Redesigning a nanobody against glycerol dehydratase

The target is glycerol dehydratase from Eubacteriales Family XIII. Incertae Sedis, possibly a single domain of it: MLISEGSKPAIMIHVNEKFGGENILDQICHGIEEEGIPYEVKVVNGRDHIAMAYEACQTSRLGVGIGITEGYIALHYEKLEAESPLFCISTHEDMEKIRSMGTNGARLVKRMPFKNLRE

The starting nanobody, numbered sequentially along its chain, is: QVQLVESGGGLVQAGGSLRLSCAASGRTSGIASMGWFRQAPGKEREFVAVVIWVIDITDYAHSVKGRFTISRDNAKNTVYLQMNSLKPEDTAVYYCAVDSDPQFYEDSAYWGQGTQVTVSS

Predicted complex (target, then binder):
Amino acid sequence: MLISEGSKPAIMIHVNEKFGGENILDQICHGIEEEGIPYEVKVVNGRDHIAMAYEACQTSRLGVGIGITEGYIALHYEKLEAESPLFCISTHEDMEKIRSMGTNGARLVKRMPFKNLRE
Amino acid sequence: QVQLVESGGGLVQAGGSLRLSCAASGRTSGIASMGWFRQAPGKEREFVAVVIWVIDITDYAHSVKGRFTISRDNAKNTVYLQMNSLKPEDTAVYYCAVDSDPQFYEDSAYWGQGTQVTVSS
Repeated sequence: MLISEGSKPAIMIHVNEKFGGENILDQICHGIEEEGIPYEVKVVNGRDHIAMAYEACQTSRLGVGIGITEGYIALHYEKLEAESPLFCISTHEDMEKIRSMGTNGARLVKRMPFKNLRE
Repeated sequence: QVQLVESGGGLVQAGGSLRLSCAASGRTSGIASMGWFRQAPGKEREFVAVVIWVIDITDYAHSVKGRFTISRDNAKNTVYLQMNSLKPEDTAVYYCAVDSDPQFYEDSAYWGQGTQVTVSS
């Protein structure tokens, strides 16, 4: 099997420069890793999780972006309107829900049913 | 304002099948998800199935997974619910709903008037 020489497609994760929640980022990344999808993390100058997620999804070759601030997490998709992310939760949610944001990013790539974020 | 028209309900014996349809008209440009809830007599309304419009991902309540299939017709802003292997506990009013939120929350969705499904034993 031939592997392309170009950069690999990846879910893009944007975290703002004041983000201090390493545990939150770890949980999101673990959710993606469990689904077997590549991702990249980039520190950006942003304060709006939705705008950060939108920029991330527009940059991602998989069309999926996550924006993380100290208060909120957004999951976005390239074909959605910029102000309307697919999912948005508080960083004060439990860690299973936070991990599910990552899981759902990967499931979006695979077109699989999402984990329920309602509780 | 969006308008929803449900059809296809009725009476069927256990083990049978029904197909529901719901057509959206009017202001449809904000629809991000579309699907079905149901409410049995004396019970709370519950999620049944959804399609997330722009990404064409479907999801189901555990109680109907494998028996019900949601599908859509993009050209007509219409969803269908194929209900197979029906059981008496599927008896309920089935409500079509649309939501501007992809997560298809009960409290943010706009609801149709419902169609009765009755499954006799």

All the structures and binding effects that follow are computer predictions, not laboratory measurements.

Round 1. We begin with the starting nanobody as our reference and make three replacements, T58->S/Q103->M/Y105->W, one in CDR2 and two in CDR3. The reference has no reliable placement on the target, so we cannot say what these residues touch. The binder bearing them is predicted to underperform the reference. It cannot be placed reliably either, leaving no contacts to explain why.

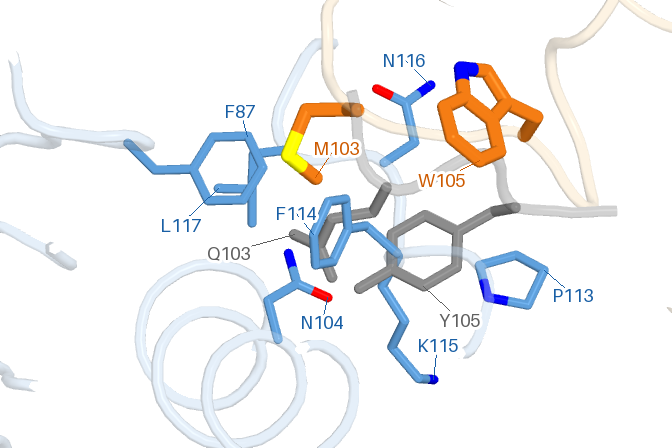
Q103->M/Y105->W near target F87, F114 and N116, with the old binder laid onto the new pose, old side chains gray, new ones orange and target residues blue. Each close-up shows one of several predicted models, with close polar atoms joined by dashes; only those that persist from model to model count as bonds in the text.

Round 2. Next is P102->L, exchanging a rigid CDR3 proline, whose partners are unknown, for a flexible hydrophobic residue. This variant, set against the reference, is a weaker predicted binder. Its placement remains uncertain, though the proline may help shape the loop.

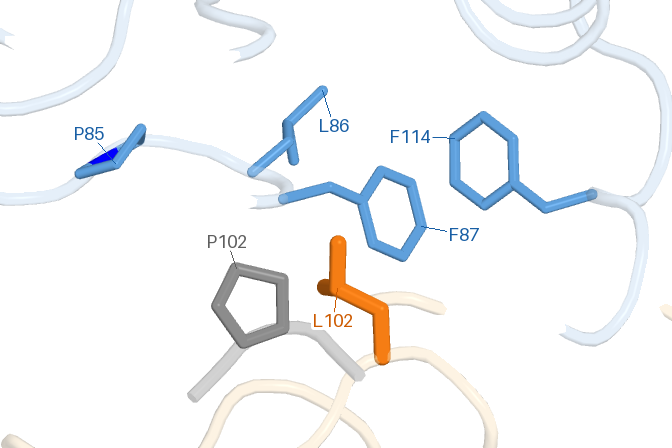
P102->L near target P85, L86, F87 and F114.

Round 3. Now we make three conservative replacements, T58->S/D59->E/Y105->F, again without known contacts. The modelled effect on the binder's hold is to loosen it. No dependable pose emerges, and we cannot single out a cause.

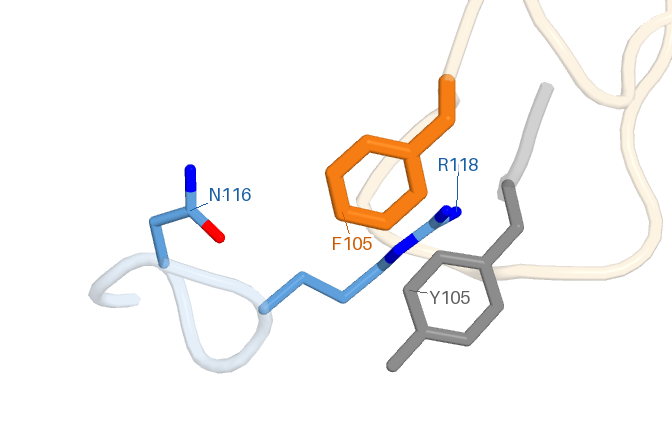
Y105->F near target N116 and R118.

Round 4. D59->Q removes a negative charge from CDR2, at a residue with no established partner. Grafting it onto the reference leaves the predicted grip about the same. The glutamine just grazes target F114, apparently too lightly to matter, and we keep the aspartate.

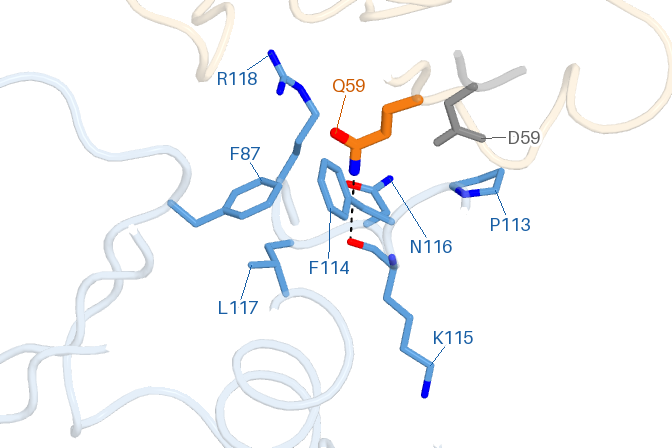
D59->Q near target P113, F114 and K115.

Round 5. F104->L trades a CDR3 aromatic ring, its contacts likewise unknown, for a smaller aliphatic side chain. The binder bearing it outperforms the reference in the prediction and becomes our new reference. We now have a pose to read, yet the leucine makes no lasting contact with the target. Perhaps it helps indirectly, by letting the loop settle.

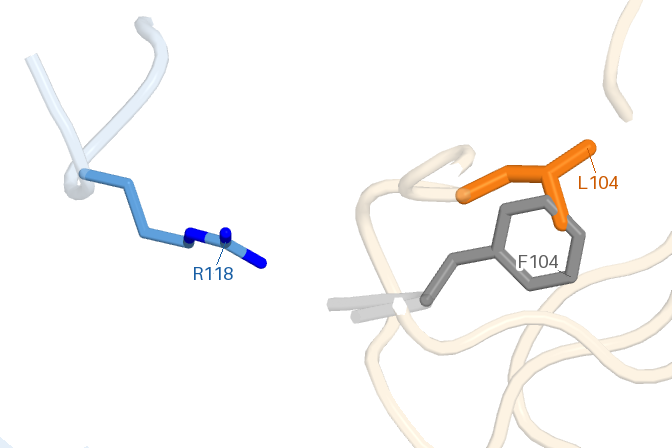
F104->L near target R118.

Round 6. Consider I57->K in CDR2, where the isoleucine rests against target L108, R111 and F114. The variant is predicted to be a far weaker binder than the reference. It no longer has a credible pose. Lysine probably suits this spot poorly, bringing a positive charge to a hydrophobic patch beside an arginine.

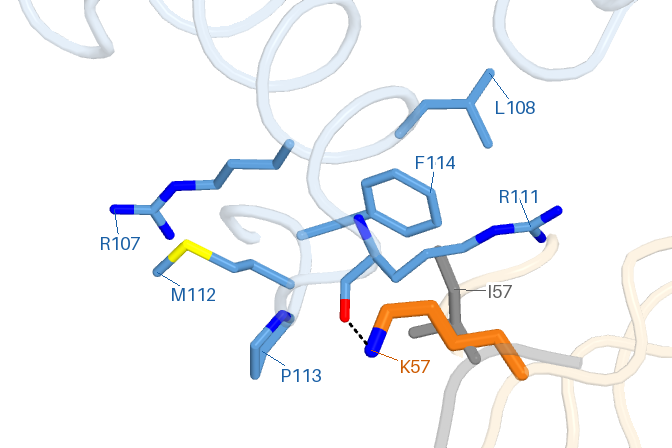
I57->K near target L108, R111 and F114.

Round 7. We try T58->W/Q103->S/D107->W. Binder T58 brushes target P113, and binder D107 forms a salt bridge with target R118. Binder Q103 lies against target F87 and N116 and hydrogen-bonds to the backbone of K115 and L117. The computed hold is much looser. The pose becomes uncertain; giving up the salt bridge, shortening the glutamine and adding bulk could each contribute.

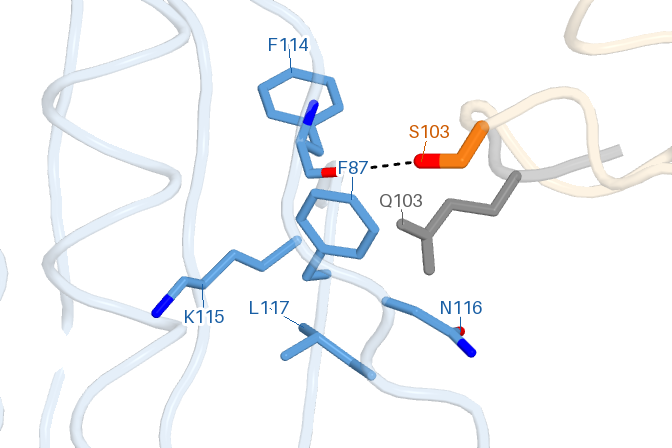
Q103->S near target F87, K115, N116 and L117.

Round 8. In V50->L/T58->A/S100->R, only T58 starts with a contact, its light touch on target P113. Grafting these onto the reference improves its predicted grip, and all three carry forward. A58 still skims P113, while L50 and R100 have no persistent partner. Elsewhere, binder V54 gains target Y77 and binder I55 loses target L86. CDR2 may be sitting differently, but the contacts do not tell us which replacement helps.

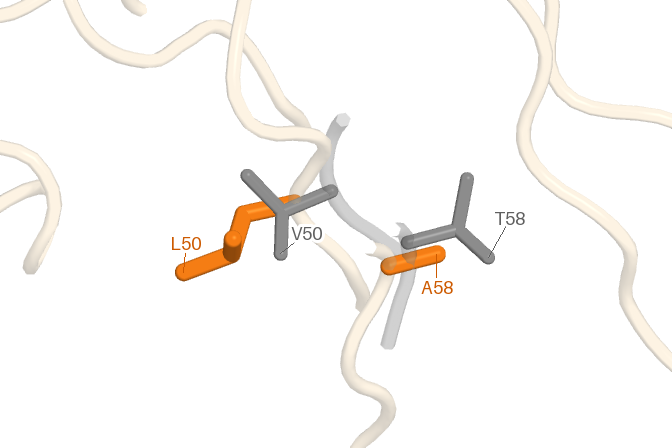
T58->A/V50->L, with no target residue close enough to be drawn.

Round 9. We return to P102->L, now with the proline seen nestling against target L86, F87 and F114. The binder bearing it is predicted to fall far short of the reference. Leucine keeps L86 and F87 but loses F114, while binder I55 regains target L86 and binder V54 leaves target Y77. A larger hydrophobic side chain here seems to disturb how both loops fit.

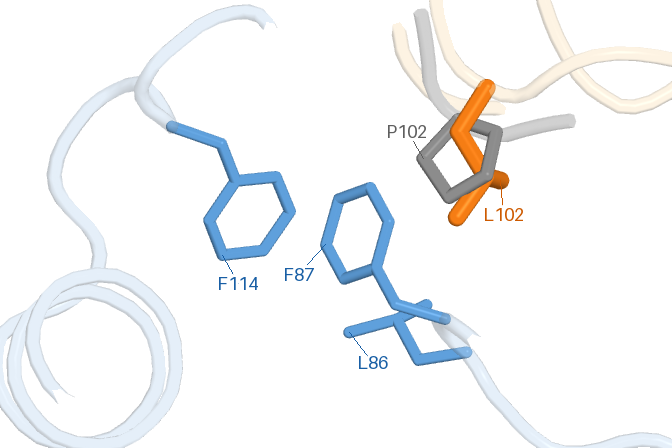
P102->L near target L86, F87 and F114.

Round 10. D59->E lengthens an acidic side chain that leans on target P113. Set against the reference, this variant is a weaker binder in the model. Glutamate keeps P113 and even adds a hydrogen bond to the backbone of target F114. The contacts do not explain the loss, so an extra hydrogen bond is no guarantee of improvement.

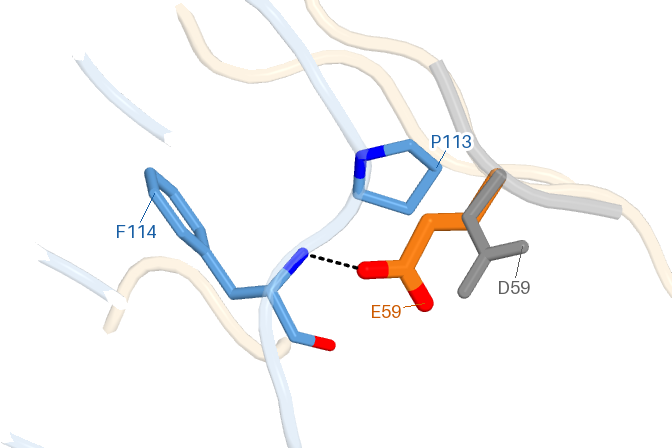
D59->E near target P113 and F114.

Round 11. I57->L moves the branch point of a side chain that now touches target L108, R111, M112 and F114. The predicted hold is looser. Leucine retains R111 and F114 but loses L108 and M112. Since the two residues match in size and are both hydrophobic, the patch appears to select for shape as well.

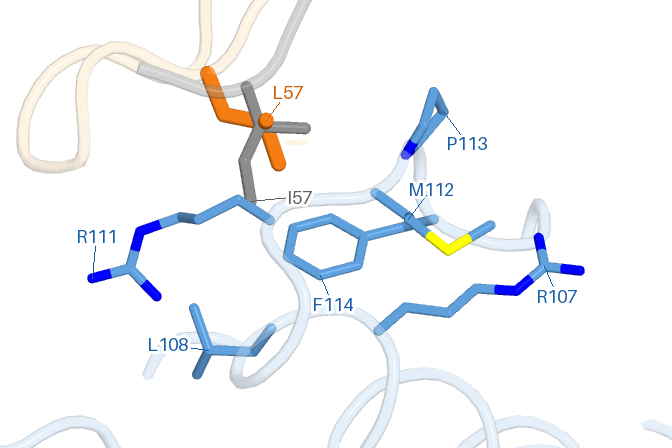
I57->L near target L108, R111, M112 and F114.

Round 12. Take V54->D/I55->F/Q103->M. Binder V54 touches target Y77 and L80, and binder I55 touches target Y77, L108 and R111. Binder Q103 meets target F87 and N116 and hydrogen-bonds to the backbone of N116 and L117. Grafting the three onto the reference greatly loosens its computed grip. F55 adds target L86 and M103 adds target F114, but those hydrogen bonds vanish, D54 disengages, and binder I57 slips off target L108 and F114. A charge facing hydrophobic residues, a crowding ring and the missing amide are all plausible causes.

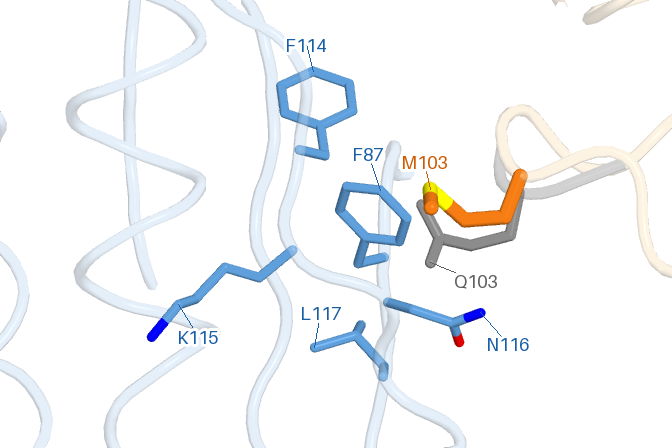
Q103->M near target F87, F114, N116 and L117.

Round 13. Now comes I52->R/V54->I/P102->E. Binder I52 touches target F114, V54 sits on target Y77 and L80, and P102 on target L86, F87 and F114. The binder bearing these is predicted to outperform the reference, and takes its place. The pose shifts: R52 spans target L86 and F114, I54 adds target K79, and E102 lies against target L80 and L86. Binder I55 gains L80 and L86 too, and framework F47 reaches target R118. Meanwhile binder D59 leaves target P113, and binder Q103 and Y105 leave target N116. Broader packing around L80 and L86 may outweigh those losses, though the credit belongs to the set.

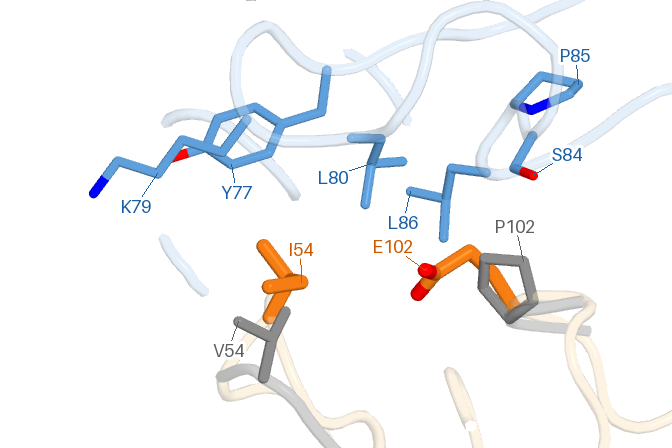
P102->E/V54->I near target Y77, K79, L80 and L86, with the old binder laid onto the new pose.

Round 14. I57->T puts a smaller, polar, still beta-branched residue where isoleucine meets target L108, R111 and F114. The variant is expected to bind far more weakly than the reference. Threonine only grazes F114. Binder D101 gains a hydrogen bond to target S84, but binder I55 loses target L80 and binder E102 loses target L86. Branching evidently needs enough hydrophobic bulk to go with it.

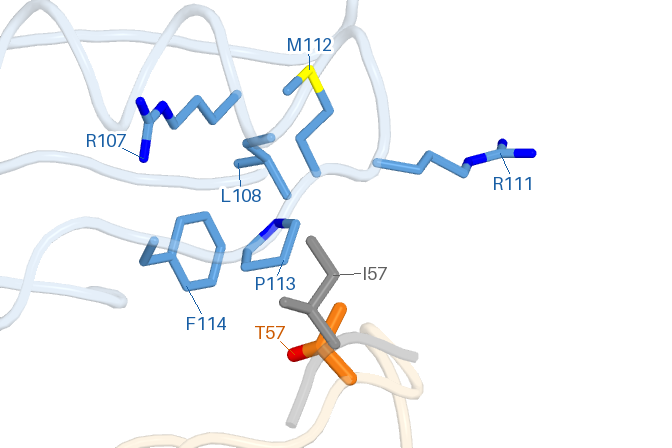
I57->T near target L108, R111 and F114.

Round 15. R52->I restores the original residue where arginine lies across target L86 and F114. The modelled hold is much looser. No reliable pose survives. Isoleucine served in earlier references, so the arginine's long reach probably matters specifically alongside binder I54 and E102.

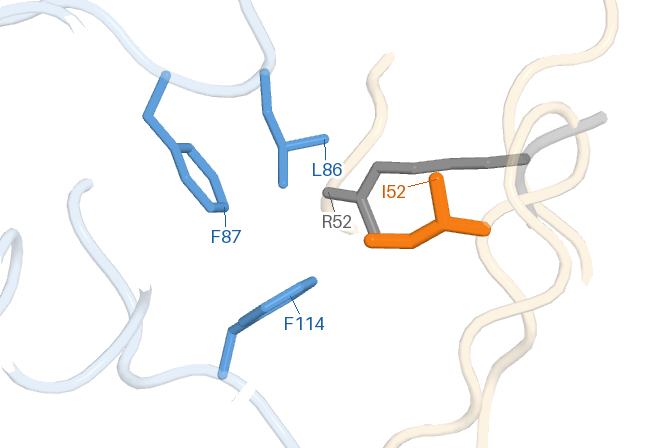
R52->I near target L86, F87 and F114.

Round 16. We make I54->F/I57->W/Y105->N. Binder I54 covers target Y77, K79 and L80, I57 covers target L108, R111 and F114, and Y105 lightly touches target C88. Grafting these onto the reference sharply loosens its predicted grip. The binder can no longer be placed with confidence. Two large rings may overfill the isoleucine sites, although we cannot separate their effect from the asparagine's.

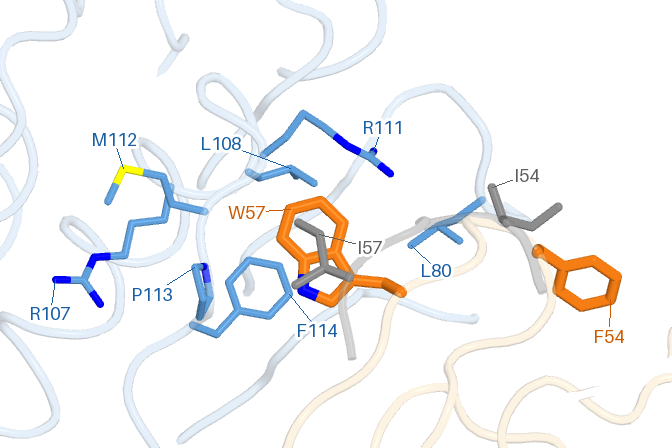
I57->W/I54->F near target L80, L108, R111 and F114.

Round 17. Here we try R52->Q/Q103->R/Y105->W. Binder R52 rests on target L86 and F114, Q103 touches target F87 with a backbone hydrogen bond to target R118, and Y105 brushes target C88. The binder bearing these is predicted to underperform the reference by a wide margin. It adopts a different pose, in which none of the new residues holds a consistent contact. Losing R52 may be part of the reason, but it is not isolated here.

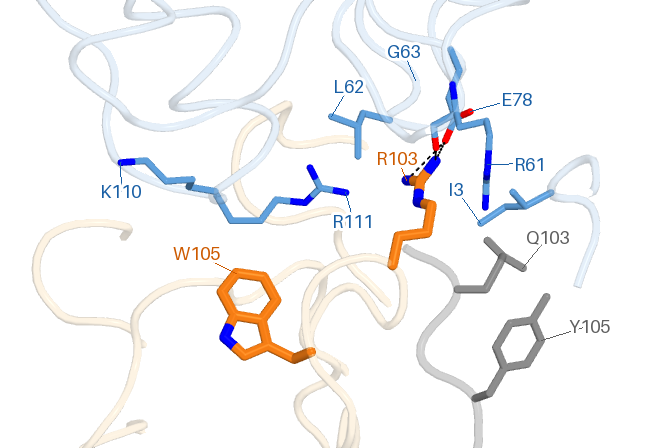
Q103->R/Y105->W near target R61, L62, E78 and K110, with the old binder laid onto the new pose.

The best design is therefore the reference from round 13, carrying V50->L/I52->R/V54->I/T58->A/S100->R/P102->E/F104->L. It is predicted to bind far better than the start, with moderate confidence in its interface.

Its sequence is: QVQLVESGGGLVQAGGSLRLSCAASGRTSGIASMGWFRQAPGKEREFVALVRWIIDIADYAHSVKGRFTISRDNAKNTVYLQMNSLKPEDTAVYYCAVDRDEQLYEDSAYWGQGTQVTVSS

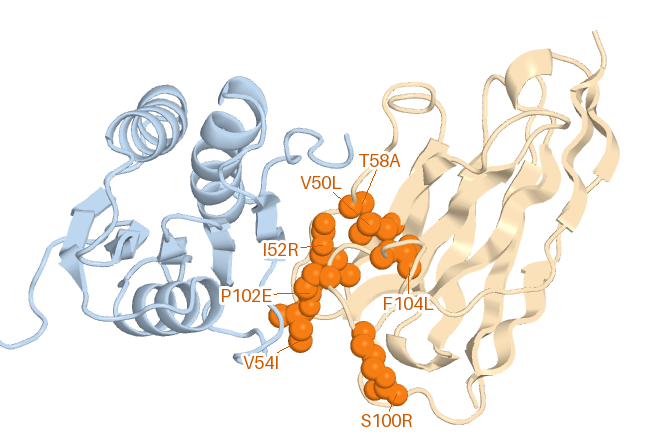
The whole final complex, with the target pale blue, the binder pale orange and side chains that differ from the start as orange spheres.

So what does this target want? The predictions favor covering its largely hydrophobic surface with medium-sized, branched CDR2 side chains: I54 on target Y77, K79 and L80; I55 on target Y77, L80, L86 and L108; and I57 on target L108, R111 and F114. The evidence is clearest at binder position 57, where isoleucine beats lysine, leucine and threonine in single replacements.

Around that core, the predictions favor long side chains that can pack while carrying a polar tip: binder R52 across target L86 and F114, together with E102 on target L80 and L86, and Q103 on target F87. Framework F47 adds a ring against target R118. Binder L104 is preferred to phenylalanine despite making no steady contact.

The predictions argue against leucine at binder position 102, glutamate at 59, and returning to isoleucine at 52 once I54 and E102 are present. Charge at 54, aromatic rings at 54, 55 or 57, and replacements of Q103 or Y105 also look unfavorable, though we see those only in combinations.